The surface this binder covers on bacterial glycerate dehydrogenase has a strand available for backbone pairing, a largely hydrophobic sheet face beside it, and helices on either side. The binder is a 69-residue minibinder with two strands and two helices. Every structure and every change in binding here comes from computation, with nothing measured.

Target sequence: MVSFEELLASSDIISIHSPLNDKTKNLITMREMKLMKSSAVIVNLGSGGIVNERDLATAVDEGIIAGAAVVVFEKEPLPSDHPYLVMNYPERILLTPHVGWASIQARSRLAGMIVENIKSIL

Starting binder: EIYIYFISIDEDGNVKFEGYEDEDSEEDSEEELLYYLIALEFAPRFMSPERTEKLAKGIIKMLKEKLNQ

This is the structural model for those sequences.
Amino acid sequence: MVSFEELLASSDIISIHSPLNDKTKNLITMREMKLMKSSAVIVNLGSGGIVNERDLATAVDEGIIAGAAVVVFEKEPLPSDHPYLVMNYPERILLTPHVGWASIQARSRLAGMIVENIKSIL
Amino acid sequence: EIYIYFISIDEDGNVKFEGYEDEDSEEDSEEELLYYLIALEFAPRFMSPERTEKLAKGIIKMLKEKLNQ
């Protein structure tokens, strides 16, 4: 089994699905992002706070990682001075409502995409 | 419970999928497939077309292997 740091360094996409708790809060910070490839992408589908929100905004803005997609947030609605809302390169982060991915509608859409992808390969 | 999936792509287009989870996790392989599709939805917005194609081919290859079990 490879270490967490080795996984960070070798990955092109990190997808987070964990709940927020004492083990997962700030699991991914600037330290972890600096271990990642500059071409890598973080997707947070777990809970707000697992990826440090200020660090993520900074890392994406500075090109430490290429981008991020964030569905979950520590607090909603986001205050106007939230790091995600004052980025220099807002096109590098995709902010979607957290329910968009967890909703029955989003899961049904993903299931349909599986079927279409399988059909296109056959 | 820690549940993170790591996806890497080599020069030949081979995709490695590594799960990082603690021992208390009960996630199954069907949820894993959903996570691949989530990655396919988001990553192409930030990746080059070439890398996106490699990712998609790697995930499709892996899905075909699971279907042939």

The binder's first strand pairs with the target's D12 to H17, while its first helix lies across the target's V41, V43, L45 and L94. All substitutions are in the binder, and each variant is compared with the parent sequence, the best design up to that point.

What happens to binding when the binder carries E1Q, I7E and F42Y? It probably deteriorates sharply, and no reliable complex emerges. In the parent, I7 rests on the target's I13, and F42 sits among the target's V43, A69, L94 and W101. A charge and a hydroxyl are plausibly costly in such oily surroundings, though their effects cannot be separated.

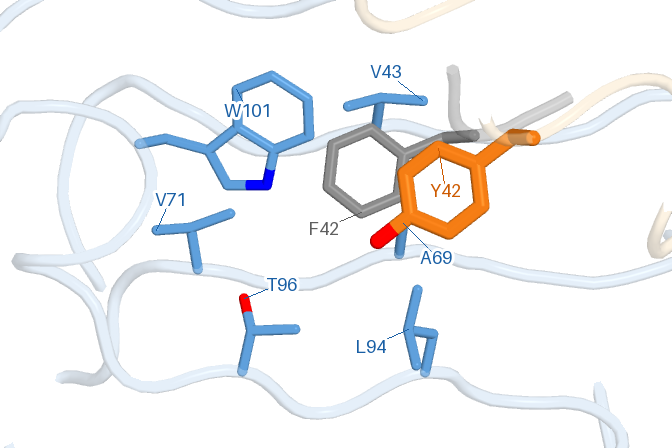
F42Y, with the variant laid onto the parent's pose near the target's V43, A69, L94 and W101, shows the old side chain in gray, the new in orange and target residues in blue. These views use one predicted model apiece and draw its polar contacts as dashes; the text follows the consensus of the predictions, so the two can differ.

Is the variant with I38D and I59L better, worse or the same? Better, by prediction. I38 lay against the target's L45, W101 and L110. D38 keeps L45, reaches H17 and forms a salt bridge with the target's R107. Position 59 makes no steady contact either way, so the new charge pair is the likelier explanation. Both substitutions carry forward.

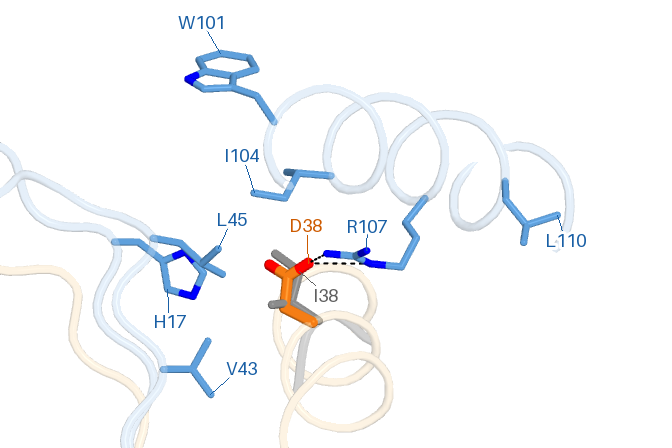
I38D is shown with the target's H17, L45, W101 and R107.

How does the variant with L33V and F46Y stack up against the parent sequence? Far behind in the prediction, with no dependable placement. L33 had touched the target's A111, and F46 had nestled against the target's V41, G67, A68, R92 and I93. That niche may lack room for a hydroxyl, although shortening residue 33 could also matter.

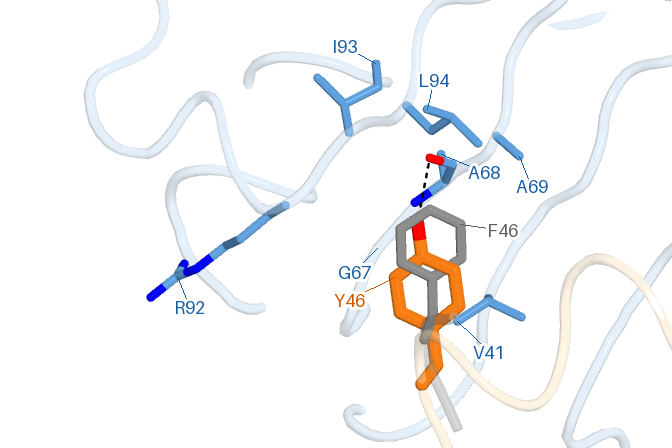
F46Y is shown with the target's V41, G67, A68, R92 and I93.

What do S8F and L55T do to binding? It probably falls steeply, and the model cannot settle on a complex. S8 only grazed the target's S10, S11 and D12, a polar turn that may not accommodate a phenyl ring. Threonine at 55 also offers less hydrophobic surface than the leucine that met the target's I13.

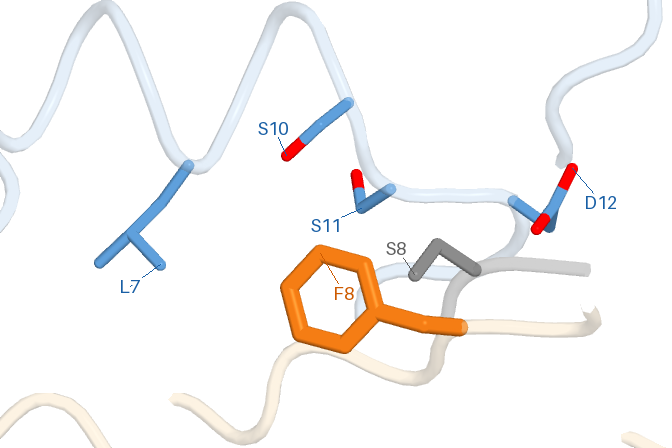
S8F is shown with the target's L7, S10, S11 and D12.

Is the variant with E1S and Y5V better than its parent, worse or level? It is predicted to be better. Residue 1 remains at the fringe. V5 keeps tyrosine's backbone hydrogen bonding with the target's S15 and now also sits against that residue. Valine favors strands and may fit more neatly here, though it is not tested alone. Both substitutions stay.

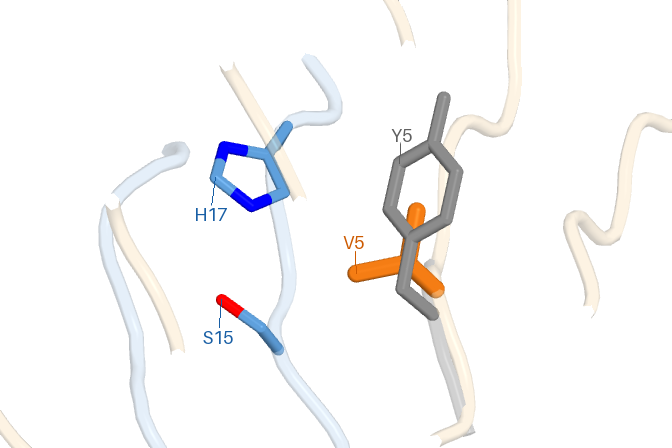
Y5V is shown with the target's S15 and H17.

Where does the variant with R51K and K64P stand? Behind the parent sequence, as modelled. K51 keeps the salt bridge to the target's D12, but loses arginine's packing there and comes near the target's similarly charged K37. Position 64 has no steady contact, yet proline could disturb the binder's second helix.

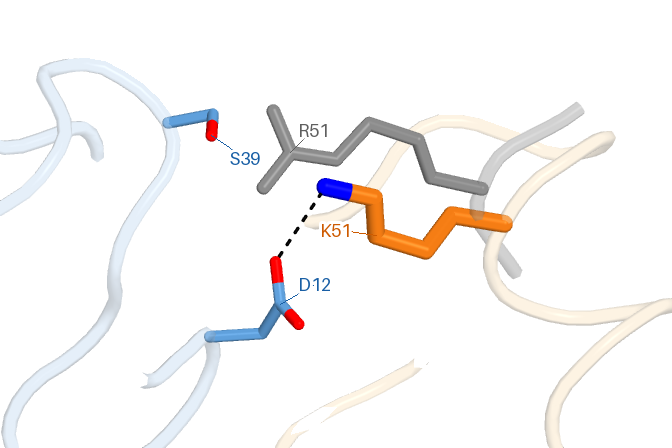
R51K is shown with the target's D12 and S39.

What happens with F6Y, E18D and E41W? Binding probably improves. Y6 keeps phenylalanine's contacts with the target's F4, L7, S11 and I14, giving up L8, and D18 still touches the target's L7. W41 brushes the target's R107, where glutamate had no steady partner. These small differences do not clearly explain the gain. All three enter the parent sequence.

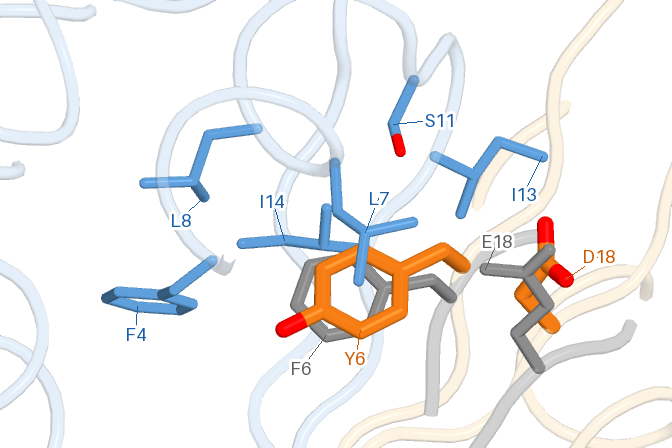
F6Y and E18D are shown with the target's F4, L7, L8, S11 and I14.

Does the variant with Y6G and L37R come out better, worse or the same? Much worse, by prediction. Glycine removes the ring that covered the target's F4, L7, S11 and I14, leaving only glancing contacts, and it may loosen the strand. R37 meets the target's S108, where leucine had skimmed A111, but that seems a poor return for an uncovered hydrophobic patch.

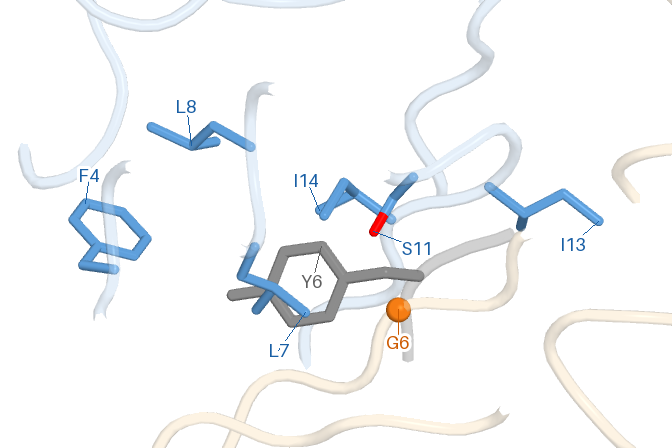
Y6G is shown with the target's F4, L7, S11 and I14.

How does Y6G fare alongside F42L? The variant is predicted to trail far behind. The ring at 6 is again missing, and L42 holds only the target's V43, whereas phenylalanine also reached L45, A69, V71, L94 and I104. Both substitutions strip away hydrophobic contact, and the recurrence of Y6G suggests that its ring matters.

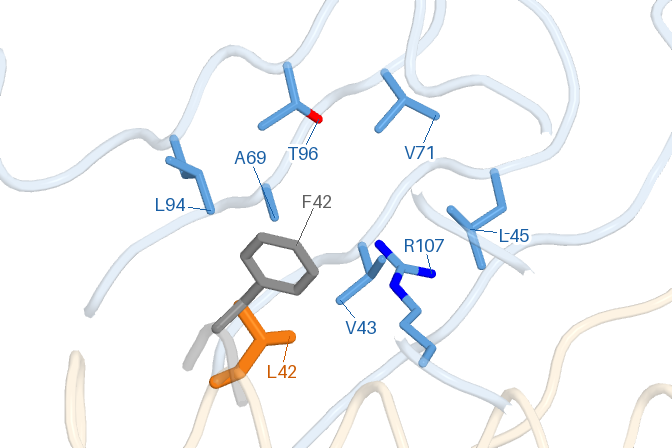
F42L is shown with the target's V43, L45, A69, V71 and L94.

What becomes of binding with L33I and R45Y? It probably deteriorates. Y45 retains arginine's contact with the target's L94 and adds hydrogen bonds to S103, while I33 loses a faint touch on the target's V115. Elsewhere, the binder's I7 and A43 lose their packing with the target's I13. The new hydrogen bonds may come at the expense of the central fit.

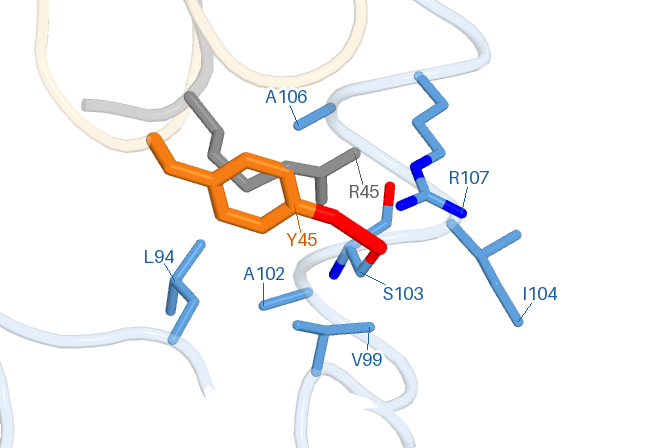
R45Y, with the old binder laid onto the new pose, is shown near the target's L94, S103 and R107.

Is the variant with Y35F, A39T and F42S better, worse or unchanged? Far worse in the prediction, which yields no trustworthy complex. Y35 had rested on the target's H17, and A39 lay just clear of the target's I13, S15 and V43. Threonine may crowd that spot, while serine at 42 would leave the hydrophobic sheet face largely uncovered.

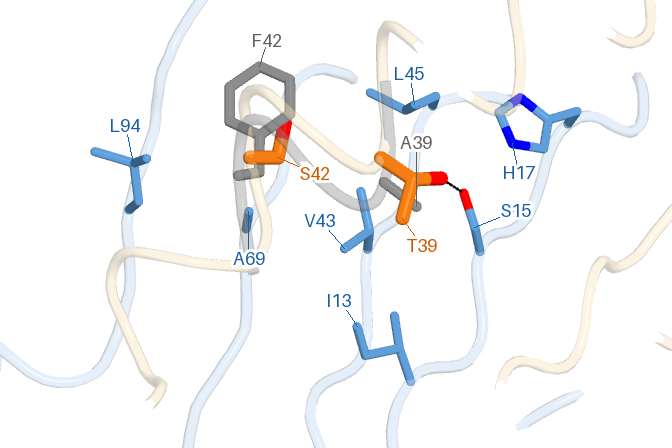
F42S and A39T are shown with the target's I13, S15, V43, L45 and L94.

How does the variant with A39N and R51S compare? It is predicted to fall far behind, without a convincing placement. Asparagine brings a larger, polar group into alanine's space near the target's I13 and V43. Serine can reproduce neither R51's salt bridge with the target's D12 nor its long reach to the backbone of the target's S39. Either could be responsible.

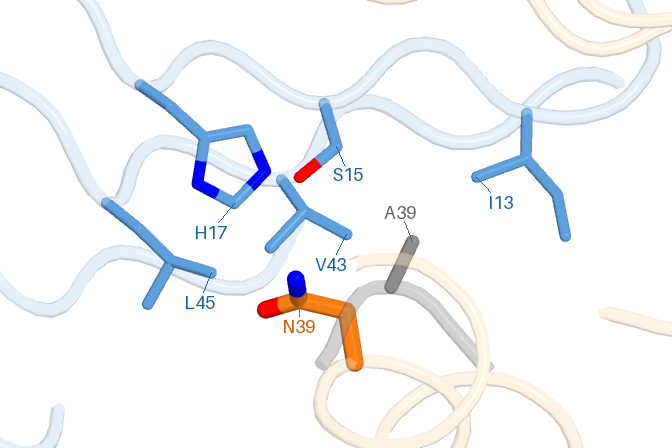
A39N, with the variant laid onto the parent's pose, is shown near the target's I13, S15 and V43.

What happens when the binder carries A43E and L67A? Binding probably drops a long way, and the complex becomes uncertain. A43 fitted against the target's I13 and V41, where glutamate would likely bury an unpaired charge. Alanine at 67 also removes most of the side chain that met the target's I118 and L122.

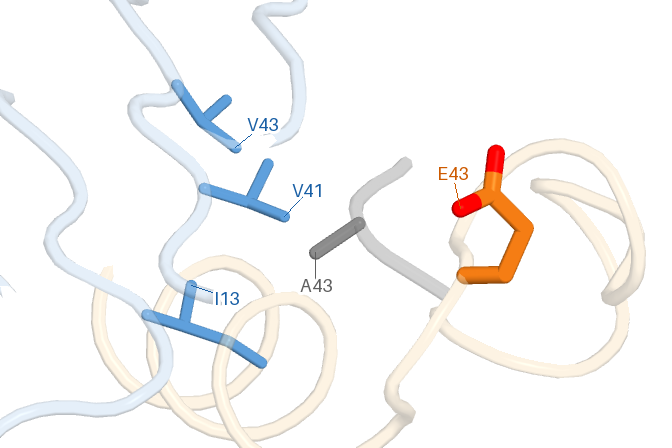
A43E, with the variant laid onto the parent's pose, is shown near the target's I13, V41 and V43.

Is the variant with G19K, L34M and A56R better, worse or the same? The prediction says better. L34 only skirted the target's S108 and G112, whereas the longer, more flexible M34 settles along R107, S108 and A111 on that helix. Positions 19 and 56 have no steady target contact, so methionine is the visible candidate, though the others might stabilize the binder itself. All three carry forward.

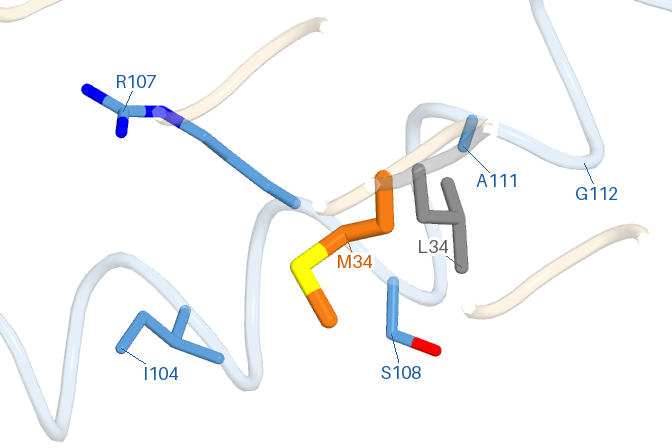
L34M is shown with the target's R107, S108, A111 and G112.

How does the variant with Y35A, L37R and L55M measure up? Far behind, as computed. A35 scarcely reaches the target's H17, on which tyrosine rested. R37 trades the target's A111 for I114, and M55 sits more firmly against the target's I13. The binder's D24 also loses its salt bridge to the target's K23. Arginine may suit that hydrophobic helix face poorly, but it has only appeared with other substitutions.

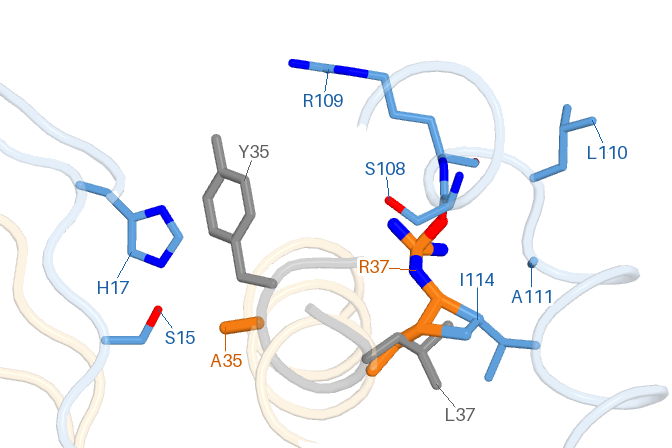
L37R and Y35A are shown with the target's H17, A111 and I114.

What do E30I and L33I do to binding? It probably deteriorates badly. Both original residues lay lightly against the target's helix around A111. Now I30 meets the target's S108, I33 has no steady partner, and the binder shifts, its I4 and V5 losing their packing with the target's I16 and S15. Isoleucine branches close to the backbone and may alter how this helix sits.

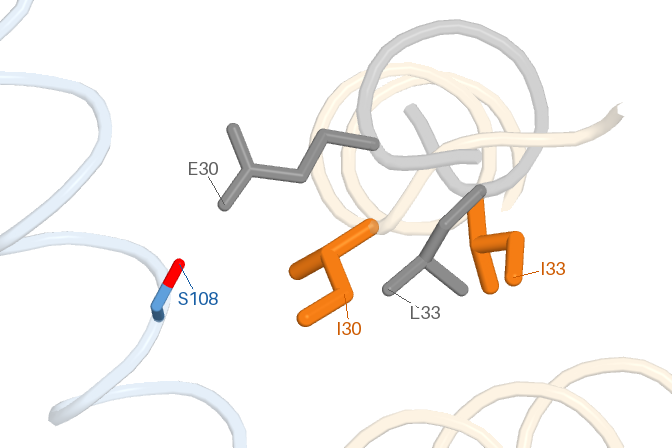
E30I and L33I, with the old binder laid onto the new pose, are shown near the target's S108.

Is the variant with Y35A, F42L and T52V better, worse or level? Worse, by prediction. A35 still touches the target's H17 this time, and position 52 remains without steady contact. L42 keeps the target's V43, L45 and A69 but loses L94, suggesting that leucine covers this face less fully. The setback is milder than when F42L accompanied Y6G, although the parent has changed since.

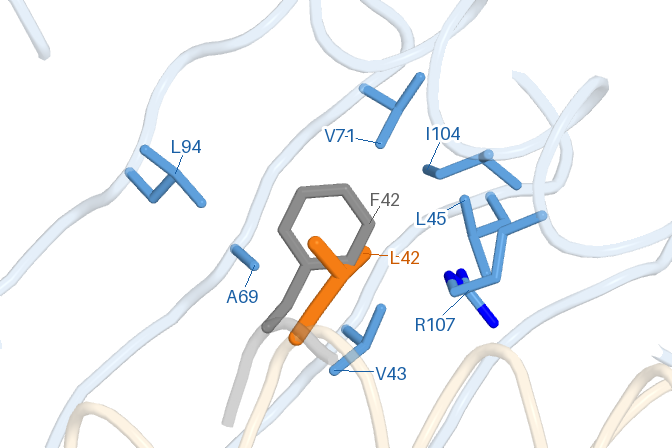
F42L is shown with the target's V43, L45, A69 and L94.

Where does the variant with Y20I, E30M and Y35F land? Behind the parent sequence in the prediction. I20 keeps the target's F4 and adds L7, F35 still rests on the target's H17, and M30 loses glutamate's light touch on the target's A111 and G112. The binder's I9 also stops packing against the target's D12. These modest changes leave the decline unexplained.

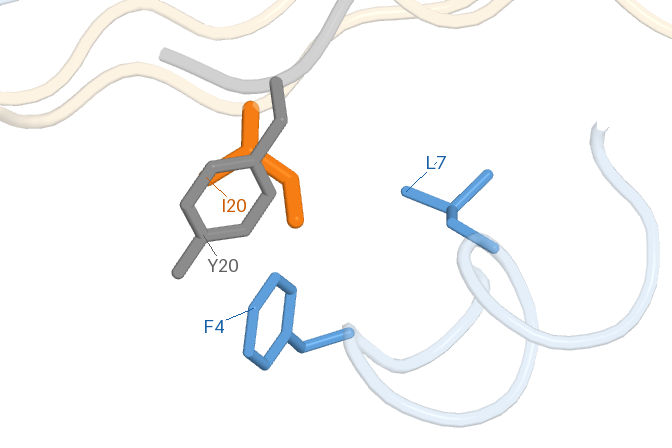
Y20I is shown with the target's F4 and L7.

What happens to binding with Y6M, Y20D and D24E? It probably deteriorates greatly, and no reliable complex is found. Y6 and Y20 both lay against the target's F4, so losing both rings and introducing a charge plausibly undoes that hydrophobic cluster. E24 preserves the charge with which D24 paired with the target's K23, making it the less likely cause.

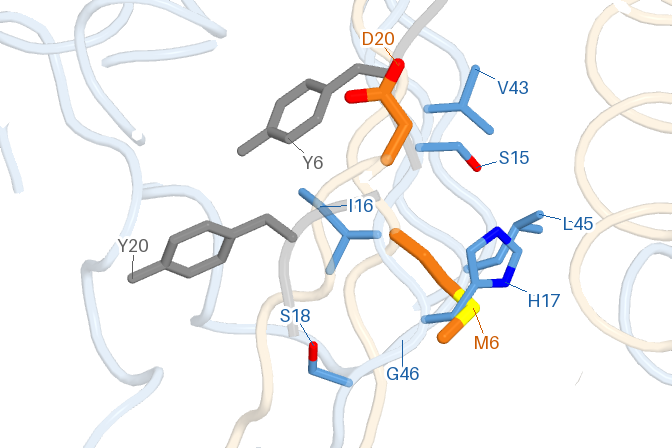
Y6M and Y20D, with the variant laid onto the parent's pose, are shown with the target's S15, I16, H17 and S18.

The best design overall is therefore the variant that introduced G19K, L34M and A56R, which also inherits I38D, I59L, E1S, Y5V, F6Y, E18D and E41W. It is predicted to bind far better than the starting binder, and its interface is modelled with confidence.

Final binder: SIYIVYISIDEDGNVKFDKYEDEDSEEDSEEELMYYLDALWFAPRFMSPERTEKLRKGLIKMLKEKLNQ

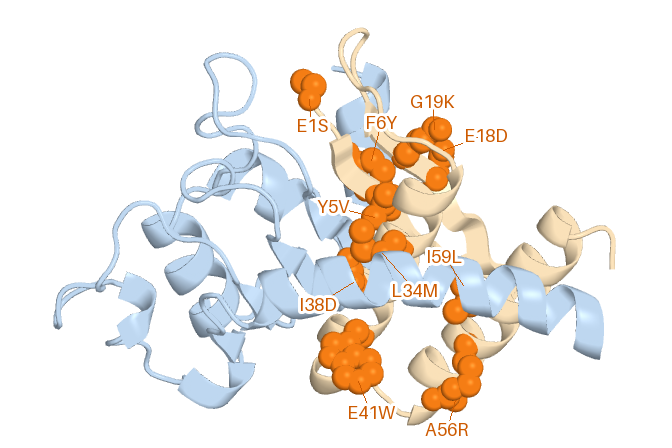
The final complex shows the target in pale blue, the binder in pale orange and the side chains that differ from the start as orange spheres.

So what does this target want? The predictions favor a binder strand, positions 3 to 9, that pairs with the target's D12 to S18, with valine at 5, isoleucine at 7 against the target's I13, and an aromatic ring at 6 over the target's F4 and L7. On the binder's first helix, they favor phenylalanines at 42 and 46 covering the sheet face, with small alanines at 39 and 43. Around that core, they favor methionine at 34 along the target's helix, aspartate at 38 for the target's R107, arginine at 51 for its D12, and acidic residues at 22 to 24 for its K23.

They disfavor removing the ring at 6, shrinking 42, adding hydroxyls at 42 or 46, enlarging 39, and placing charge at 7, 37 or 43. Because every variant combines substitutions, these preferences are inferences, best supported at positions 6 and 42, where several variants point the same way.